Scientist: The target is a lipocalin-like domain-containing protein from Bacteroidaceae: MKKLLLAAAVLVIAMAACNEKQSKDSIIGSWVMPIEGQPGKMQGIKLEEGGDASSINMATLVYKYWEQQGDELYLTVKSIGNGMEIEGIDTLRIEKLTADSLILNSNYGYTLRYVREK

The starting nanobody, numbered sequentially along its chain, is: QLQLVESGGGLVQPGGSLRLSCAASGFNLGFGADAWVRQPHGKGLEYIAQIIDSRGNTYYSDSVKGRFTISRDNAKNTLYLQMNSLKPEDTAMYYCAKSQTPFDFQNNYKGQGTQVTVSS

All structures and binding effects here are computed predictions, not measurements.

N107Y changes the binder's CDR3, with no reliable starting pose to show what its Asn107 touches. Would the variant bind better or worse than the starting design?

Colleague: Worse, by prediction. The variant cannot be placed reliably either, so contacts offer no explanation.

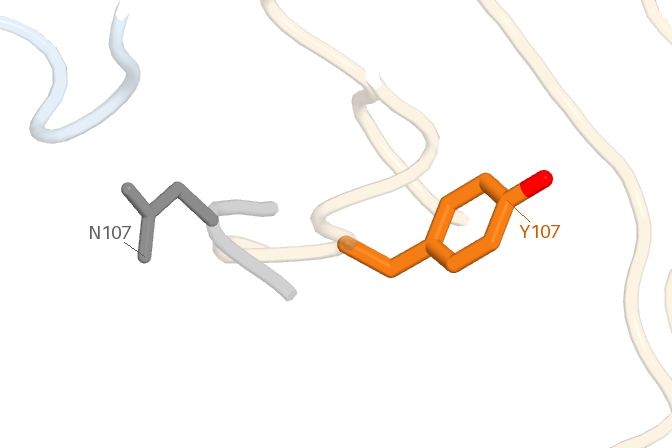
N107Y, with the old binder overlaid on the new pose, the old side chain gray and the new orange; target residues, blue elsewhere, are too distant to appear. Throughout, dashed lines are the polar contacts of just the one model drawn; the text follows the consensus of the predictions, so the two can differ.

Scientist: The contacts of binder Phe103, also in CDR3, are equally uncertain. Does F103L strengthen the hold on the target?

Colleague: No, predicted binding gets weaker. The pose remains unsettled, leaving the cause unclear.

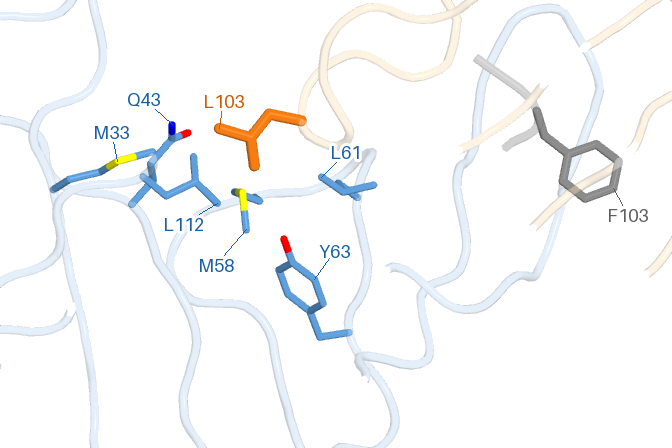
F103L, with the old binder overlaid on the new pose, near target residues including Met33, Leu61 and Tyr63.

Scientist: R55Q removes a positive charge from CDR2, where binder Arg55 has no established partner. Would it tighten or loosen the grip?

Colleague: Neither, the predictions suggest. There is still no dependable pose to interpret.

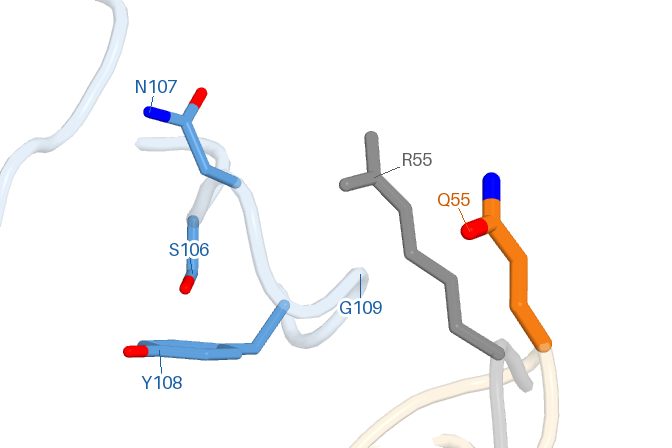
R55Q beside target Ser106, Asn107, Tyr108 and Gly109.

Scientist: D53N neutralizes binder Asp53 in CDR2, whose contacts are also unknown. Is its effect on affinity enhancing, neutral or detrimental?

Colleague: Detrimental, as modelled, with no trustworthy pose to say why. The starting design remains the parent.

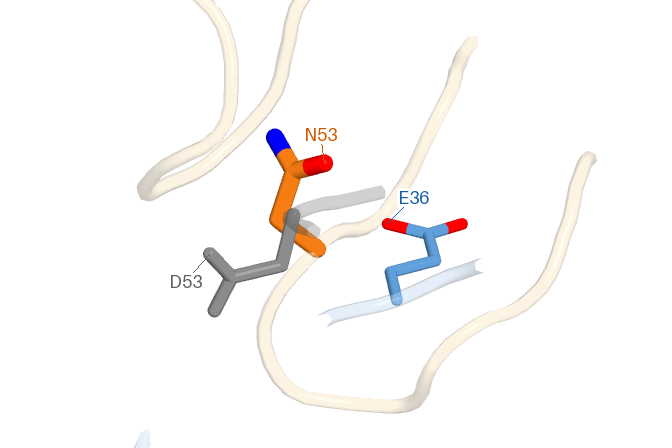
D53N, with the old binder overlaid on the new pose, near target Glu36.

Scientist: F31D replaces an aromatic ring in CDR1, its contacts uncertain, with a small acid. Suppose I claim the variant binds better than the parent. Agree or disagree?

Colleague: Agree, it is predicted to bind far better, and it becomes the parent. The complex now has a defined pose, though binder Asp31 only grazes target Tyr110. That contact hardly explains so large a gain; perhaps aspartate permits an approach that the bulky ring hinders.

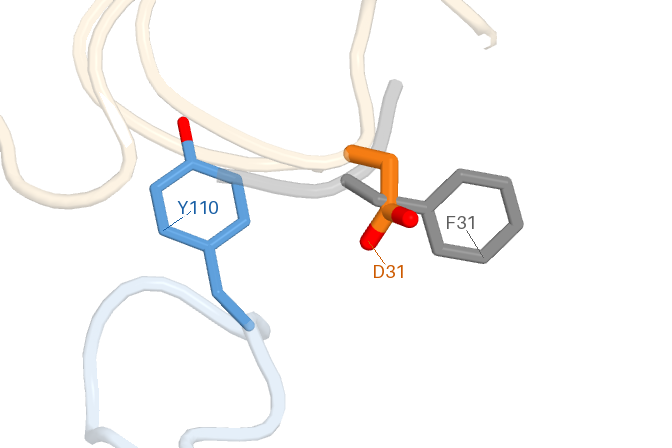
F31D beside target Tyr110.

Scientist: Binder Asn28 in CDR1 makes no lasting contact with the target. Would N28T bind better or worse than the parent?

Colleague: Neither; predicted binding is about the same, so the parent stays. Threonine finds no regular partner either, probably because this position lies outside the interface.

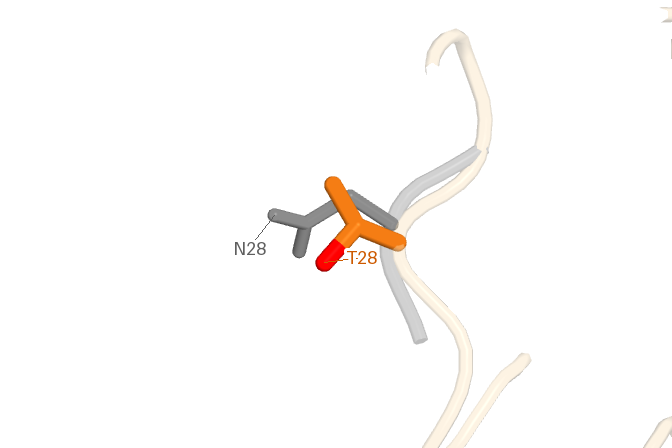
N28T, with no target residue close enough to draw.

Scientist: Binder Ser54 in CDR2 shares a backbone-to-backbone hydrogen bond with target Tyr108. Does S54L strengthen the hold?

Colleague: No, modelled binding weakens. Leucine keeps that bond and rests against target Gly109, but binder Pro102 loses its packing against target Tyr108. Fitting the larger side chain may shift the binder at the expense of another contact.

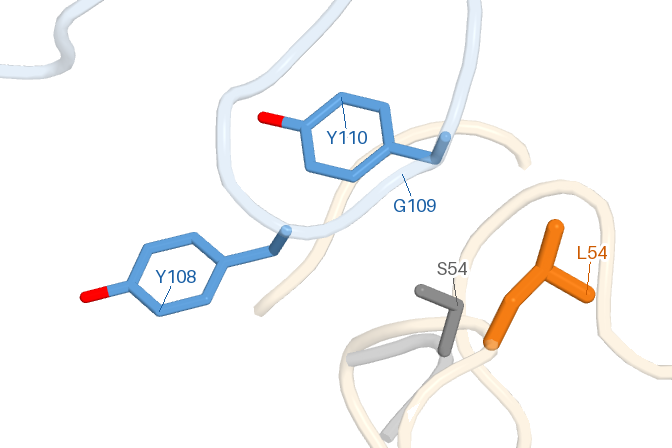
S54L beside target Tyr108, Gly109 and Tyr110.

Scientist: Binder Lys98, at the base of CDR3, forms a salt bridge with Glu36 in a target loop. Would K98A tighten or loosen the grip?

Colleague: Loosen it greatly, by prediction, and the binder no longer has a reliable pose. Alanine has neither the charge nor the reach to pair with glutamate, which suggests that this salt bridge helps anchor the complex.

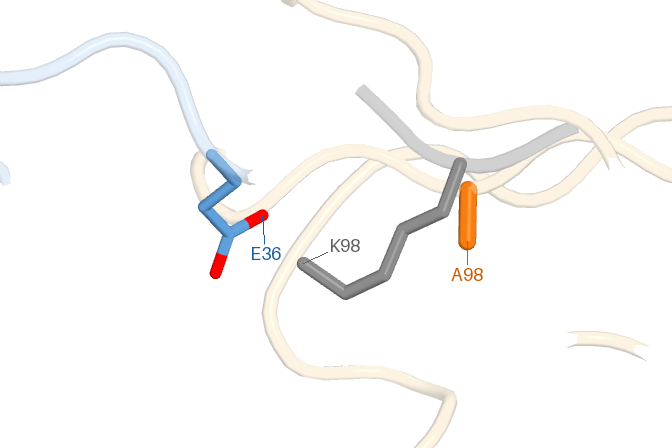
K98A, with the variant overlaid on the parent's pose, beside target Glu36.

Scientist: In CDR1, the backbone of binder Gly32 hydrogen-bonds to target Tyr110. How would you classify G32W: enhancing, neutral or detrimental?

Colleague: Detrimental to computed affinity. Tryptophan leans on target Glu36 instead, and binder Ala33 meets target Tyr110. However, Glu36 loses both its salt bridge with binder Lys98 and its packing with binder Gln100. The large ring probably displaces better partners.

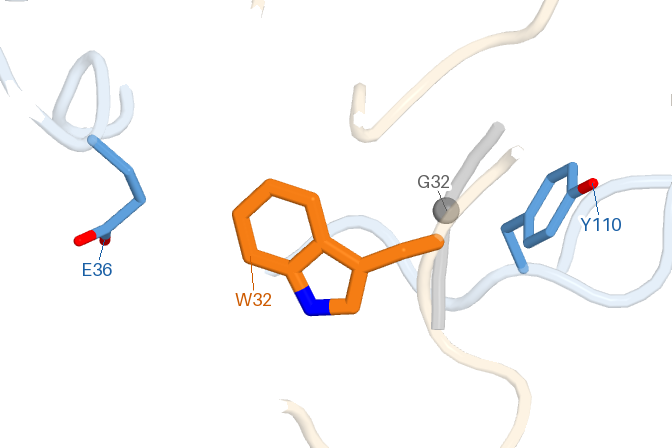
G32W beside target Glu36 and Tyr110.

Scientist: Binder Asp34, at the end of CDR1, has no consistent target contact. My claim is that D34N makes a better binder. Do you agree?

Colleague: I agree, predicted binding improves, and D34N joins F31D in the parent. Asparagine has no consistent contact either, but Tyr47 in the binder's framework now packs against target Asn82. The benefit seems indirect, perhaps because removing the charge lets nearby loops settle differently.

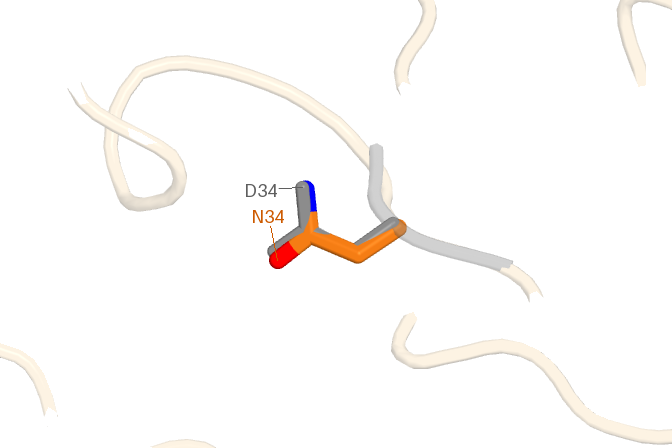
D34N, with no target residue near enough to show.

Scientist: Binder Gln100 in CDR3 packs against target Met33 and Glu36 and hydrogen-bonds to target Gln43. Would Q100N bind better or worse?

Colleague: Far worse, as modelled. Asparagine keeps the Met33 and Gln43 contacts and bonds to the backbone of target Pro34, but no longer packs against Glu36. Binder Leu2, Gly32 and Tyr47 lose contacts too, while binder Pro102 and Asp104 gain some. Glutamine's extra methylene probably sets a spacing that suits the wider interface.

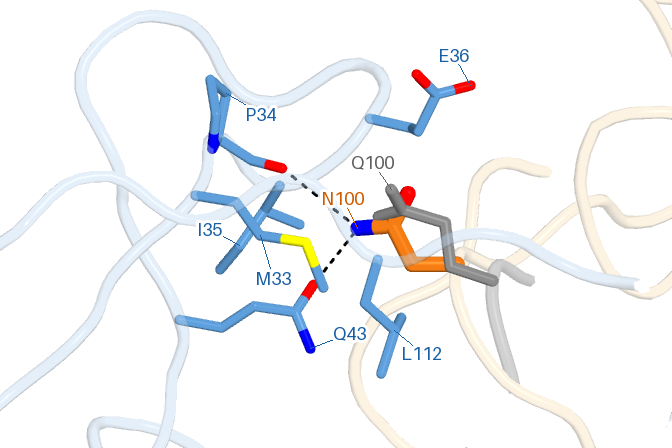
Q100N among target residues including Met33, Pro34, Glu36 and Gln43.

Scientist: In this parent, binder Asp53 lies against target Tyr108, and its backbone hydrogen-bonds to target Tyr110. Does D53L strengthen binding?

Colleague: No, it is expected to weaken. Leucine still meets Tyr108, as binder Ile52 now does, and binder Asp31 gains bonds to target Thr111 and Arg113. But the binder loses backbone hydrogen bonds from positions 32, 52 and 53 to target Tyr110, and from Ser54 to target Tyr108. The bulkier side chain may push CDR2 out of alignment.

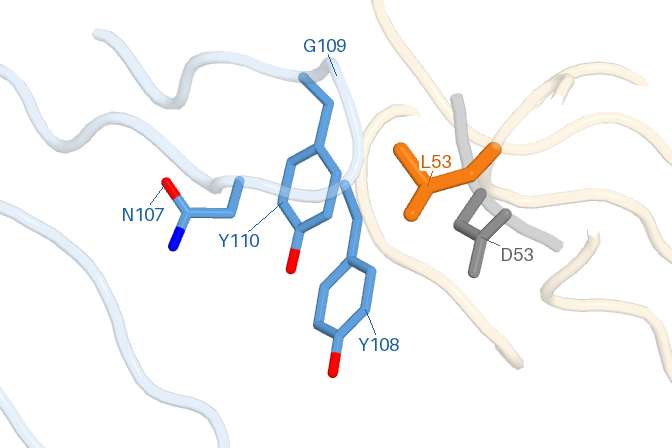
D53L beside target Asn107, Tyr108, Gly109 and Tyr110.

Scientist: Binder Gly30 in CDR1 just brushes target Tyr110. Would G30Y tighten or loosen the grip?

Colleague: Likely neither, going by the prediction. Tyrosine makes the same glancing contact, so its ring probably points away from the target.

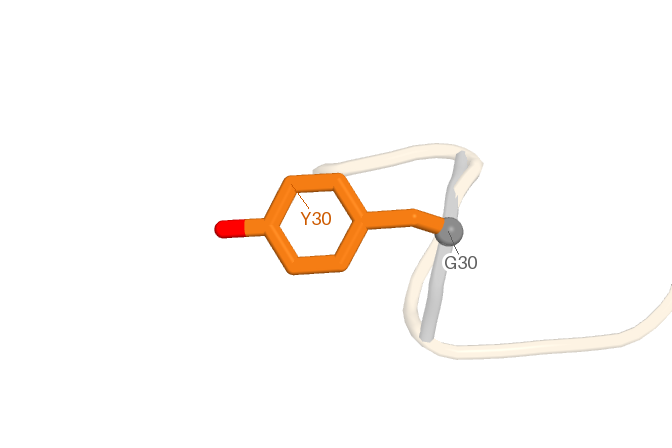
G30Y, with no target residue within drawing distance.

Scientist: D53F puts a ring in place of binder Asp53, which contacts target Tyr108 and Tyr110. Enhancing, neutral or detrimental?

Colleague: Strongly detrimental to predicted affinity. Phenylalanine only skims target Tyr108 and Gly109, and the same backbone bonds disappear as with leucine. New contacts from binder Ile52 and Gln100 do not compensate. There seems to be little room here, even for a ring that could in principle stack with tyrosine.

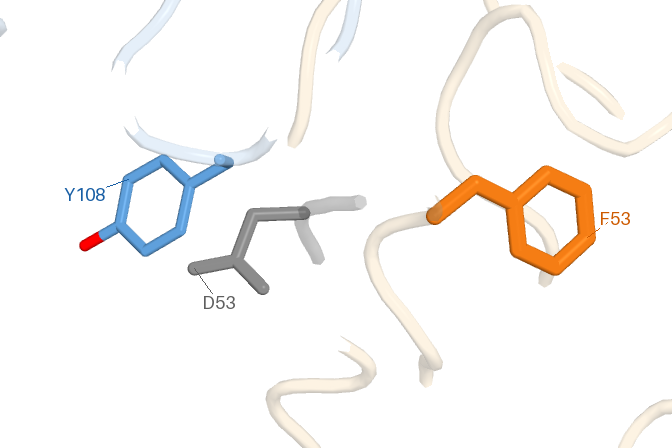
D53F, with the old binder overlaid on the new pose, beside target Tyr108.

Scientist: Binder Gln106 in CDR3 packs against and hydrogen-bonds with both Ala59 and Thr60 in a target loop. Say I claim Q106G binds better. Agree or disagree?

Colleague: Disagree; it is predicted to be about equal, and the parent stays. Glycine retains only the backbone bond to Thr60. Binder Phe105 loses its own bond to that residue, while binder Pro102 gains packing against target Tyr110. The glutamine side chain appears dispensable despite its contacts.

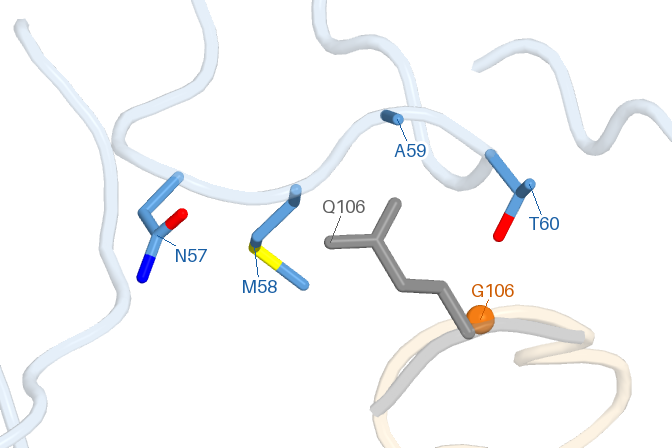
Q106G beside target Asn57, Met58, Ala59 and Thr60.

Scientist: Binder Ile52 in CDR2 hydrogen-bonds through its backbone to target Tyr110. Would I52Q bind better or worse than the parent?

Colleague: Far worse, by prediction, with no dependable pose left. A backbone bond alone does not explain that sensitivity. The branched, hydrophobic side chain may hold the loop in shape beside the target's tyrosines in a way that flexible, polar glutamine cannot.

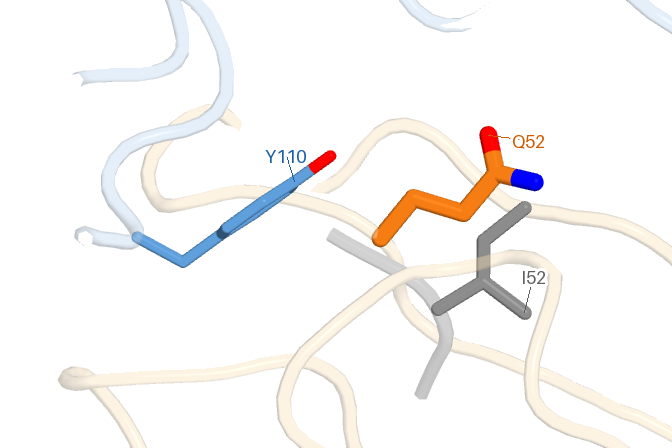
I52Q beside target Tyr110.

Scientist: Binder Arg55 makes only faint contact with the target's Asn107. Does R55K strengthen the hold?

Colleague: No, computed binding stays roughly where it is. Lysine has no lasting target contact, while binder Ile52 gains packing against target Tyr108. Together with the R55Q trial, this suggests the arginine side chain contributes little.

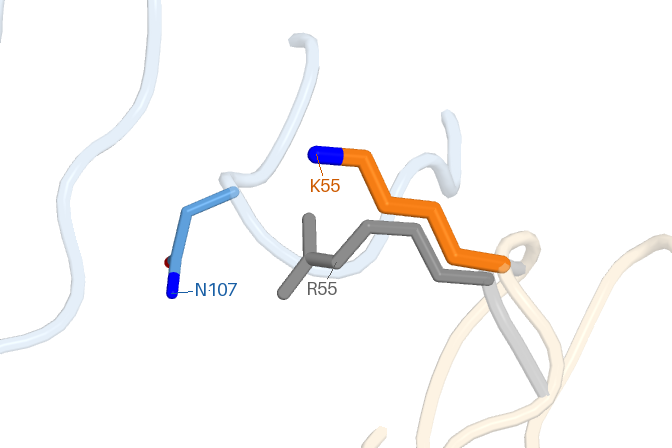
R55K beside target Asn107.

Scientist: G32D adds an acid at binder Gly32, whose backbone bonds to target Tyr110. Would it tighten or loosen the grip?

Colleague: Neither, as modelled, so it is not carried forward. The backbone bond survives. Binder Ala33, Ile52 and Tyr109 gain packing, while binder Gln100 loses contacts with target Glu36 and Gln43. These shifts may cancel, with aspartate small enough to fit where tryptophan is disruptive.

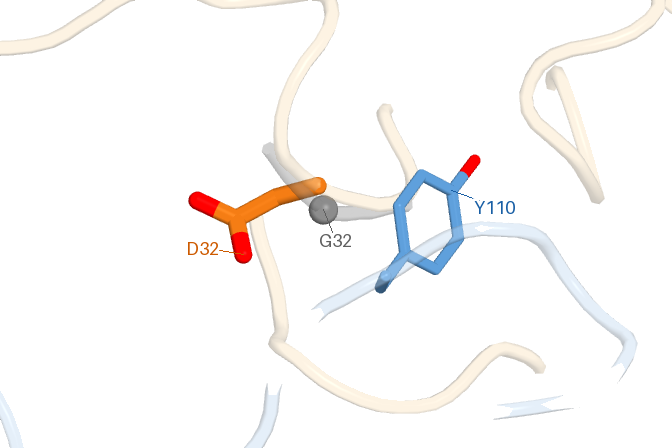
G32D beside target Tyr110.

Scientist: D53G removes the side chain of binder Asp53, the residue resting on target Tyr108 and bonding through its backbone to target Tyr110. Is that enhancing, neutral or detrimental?

Colleague: Enhancing, by prediction, and the substitution is kept. Glycine only grazes target Tyr108, Gly109 and Tyr110. Binder Asp31 gains a salt bridge with target Arg113 and a bond to the backbone of target Thr111, and binder Ile52 packs against Tyr108. Binder Gly32, Ile52 and Ser54 give up hydrogen bonds.

Leucine brings the same gains yet fares worse, so they cannot be the whole reason. Unlike leucine and phenylalanine, glycine preserves the backbone pairing of binder Ser54 with target Tyr108, probably because its small size and flexibility let CDR2 lie close. The D53N trial, though on a different parent, suggests that removing the charge is not enough.

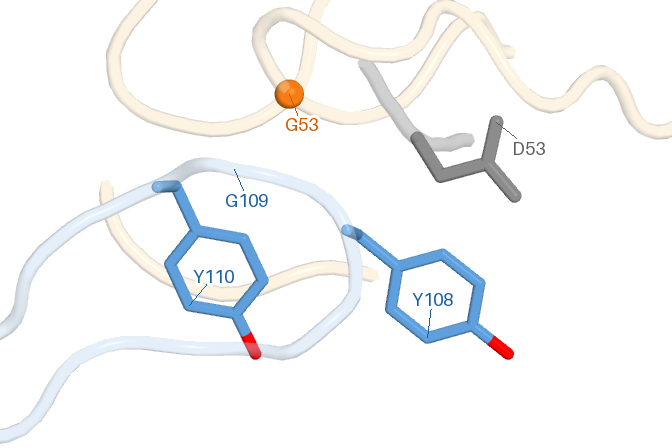
D53G beside target Tyr108, Gly109 and Tyr110.

Scientist: Which design ranks best overall?

Colleague: F31D+D34N+D53G, which has a confidently modelled interface and is predicted to bind far better than the start: QLQLVESGGGLVQPGGSLRLSCAASGFNLGDGANAWVRQPHGKGLEYIAQIIGSRGNTYYSDSVKGRFTISRDNAKNTLYLQMNSLKPEDTAMYYCAKSQTPFDFQNNYKGQGTQVTVSS

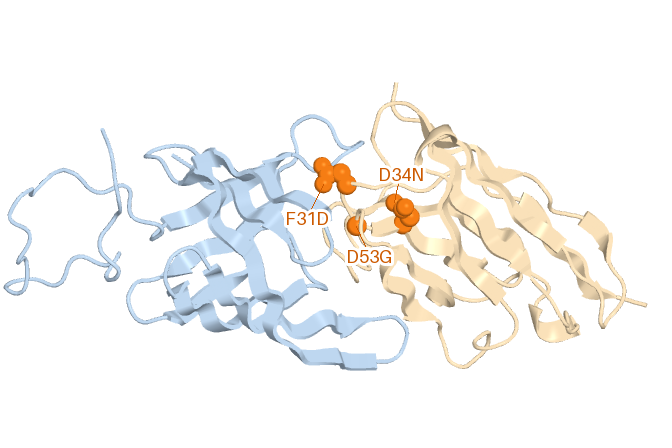
The whole final complex, with the target pale blue, the binder pale orange and the F31D+D34N+D53G positions as orange spheres.

Scientist: What does this target want from a binder?

Colleague: Around target Glu36, the predictions favor a long, positive side chain at binder position 98 and glutamine at 100, which also reaches target Met33 and Gln43. Along target Tyr108 to Tyr110, they favor a CDR2 with hydrophobic Ile52, glycine at 53 and a small Ser54, whose backbone pairs with the target's. In CDR1 they favor aspartate at 31, within reach of target Arg113, and neutral asparagine at 34, which seems to act indirectly. Binder Phe105 also covers target Thr60 and Ile80 to Asn82, though no trial tests it.

The predictions argue against bulky side chains at binder positions 32, 53 and 54, polar glutamine at 52, shortening Gln100 or trimming away Lys98. Binder Phe103 and Asn107 also seem worth keeping, although that evidence comes from uncertain poses. Binder positions 28, 30, 55 and 106 accept the substitutions tried with little change in predicted binding.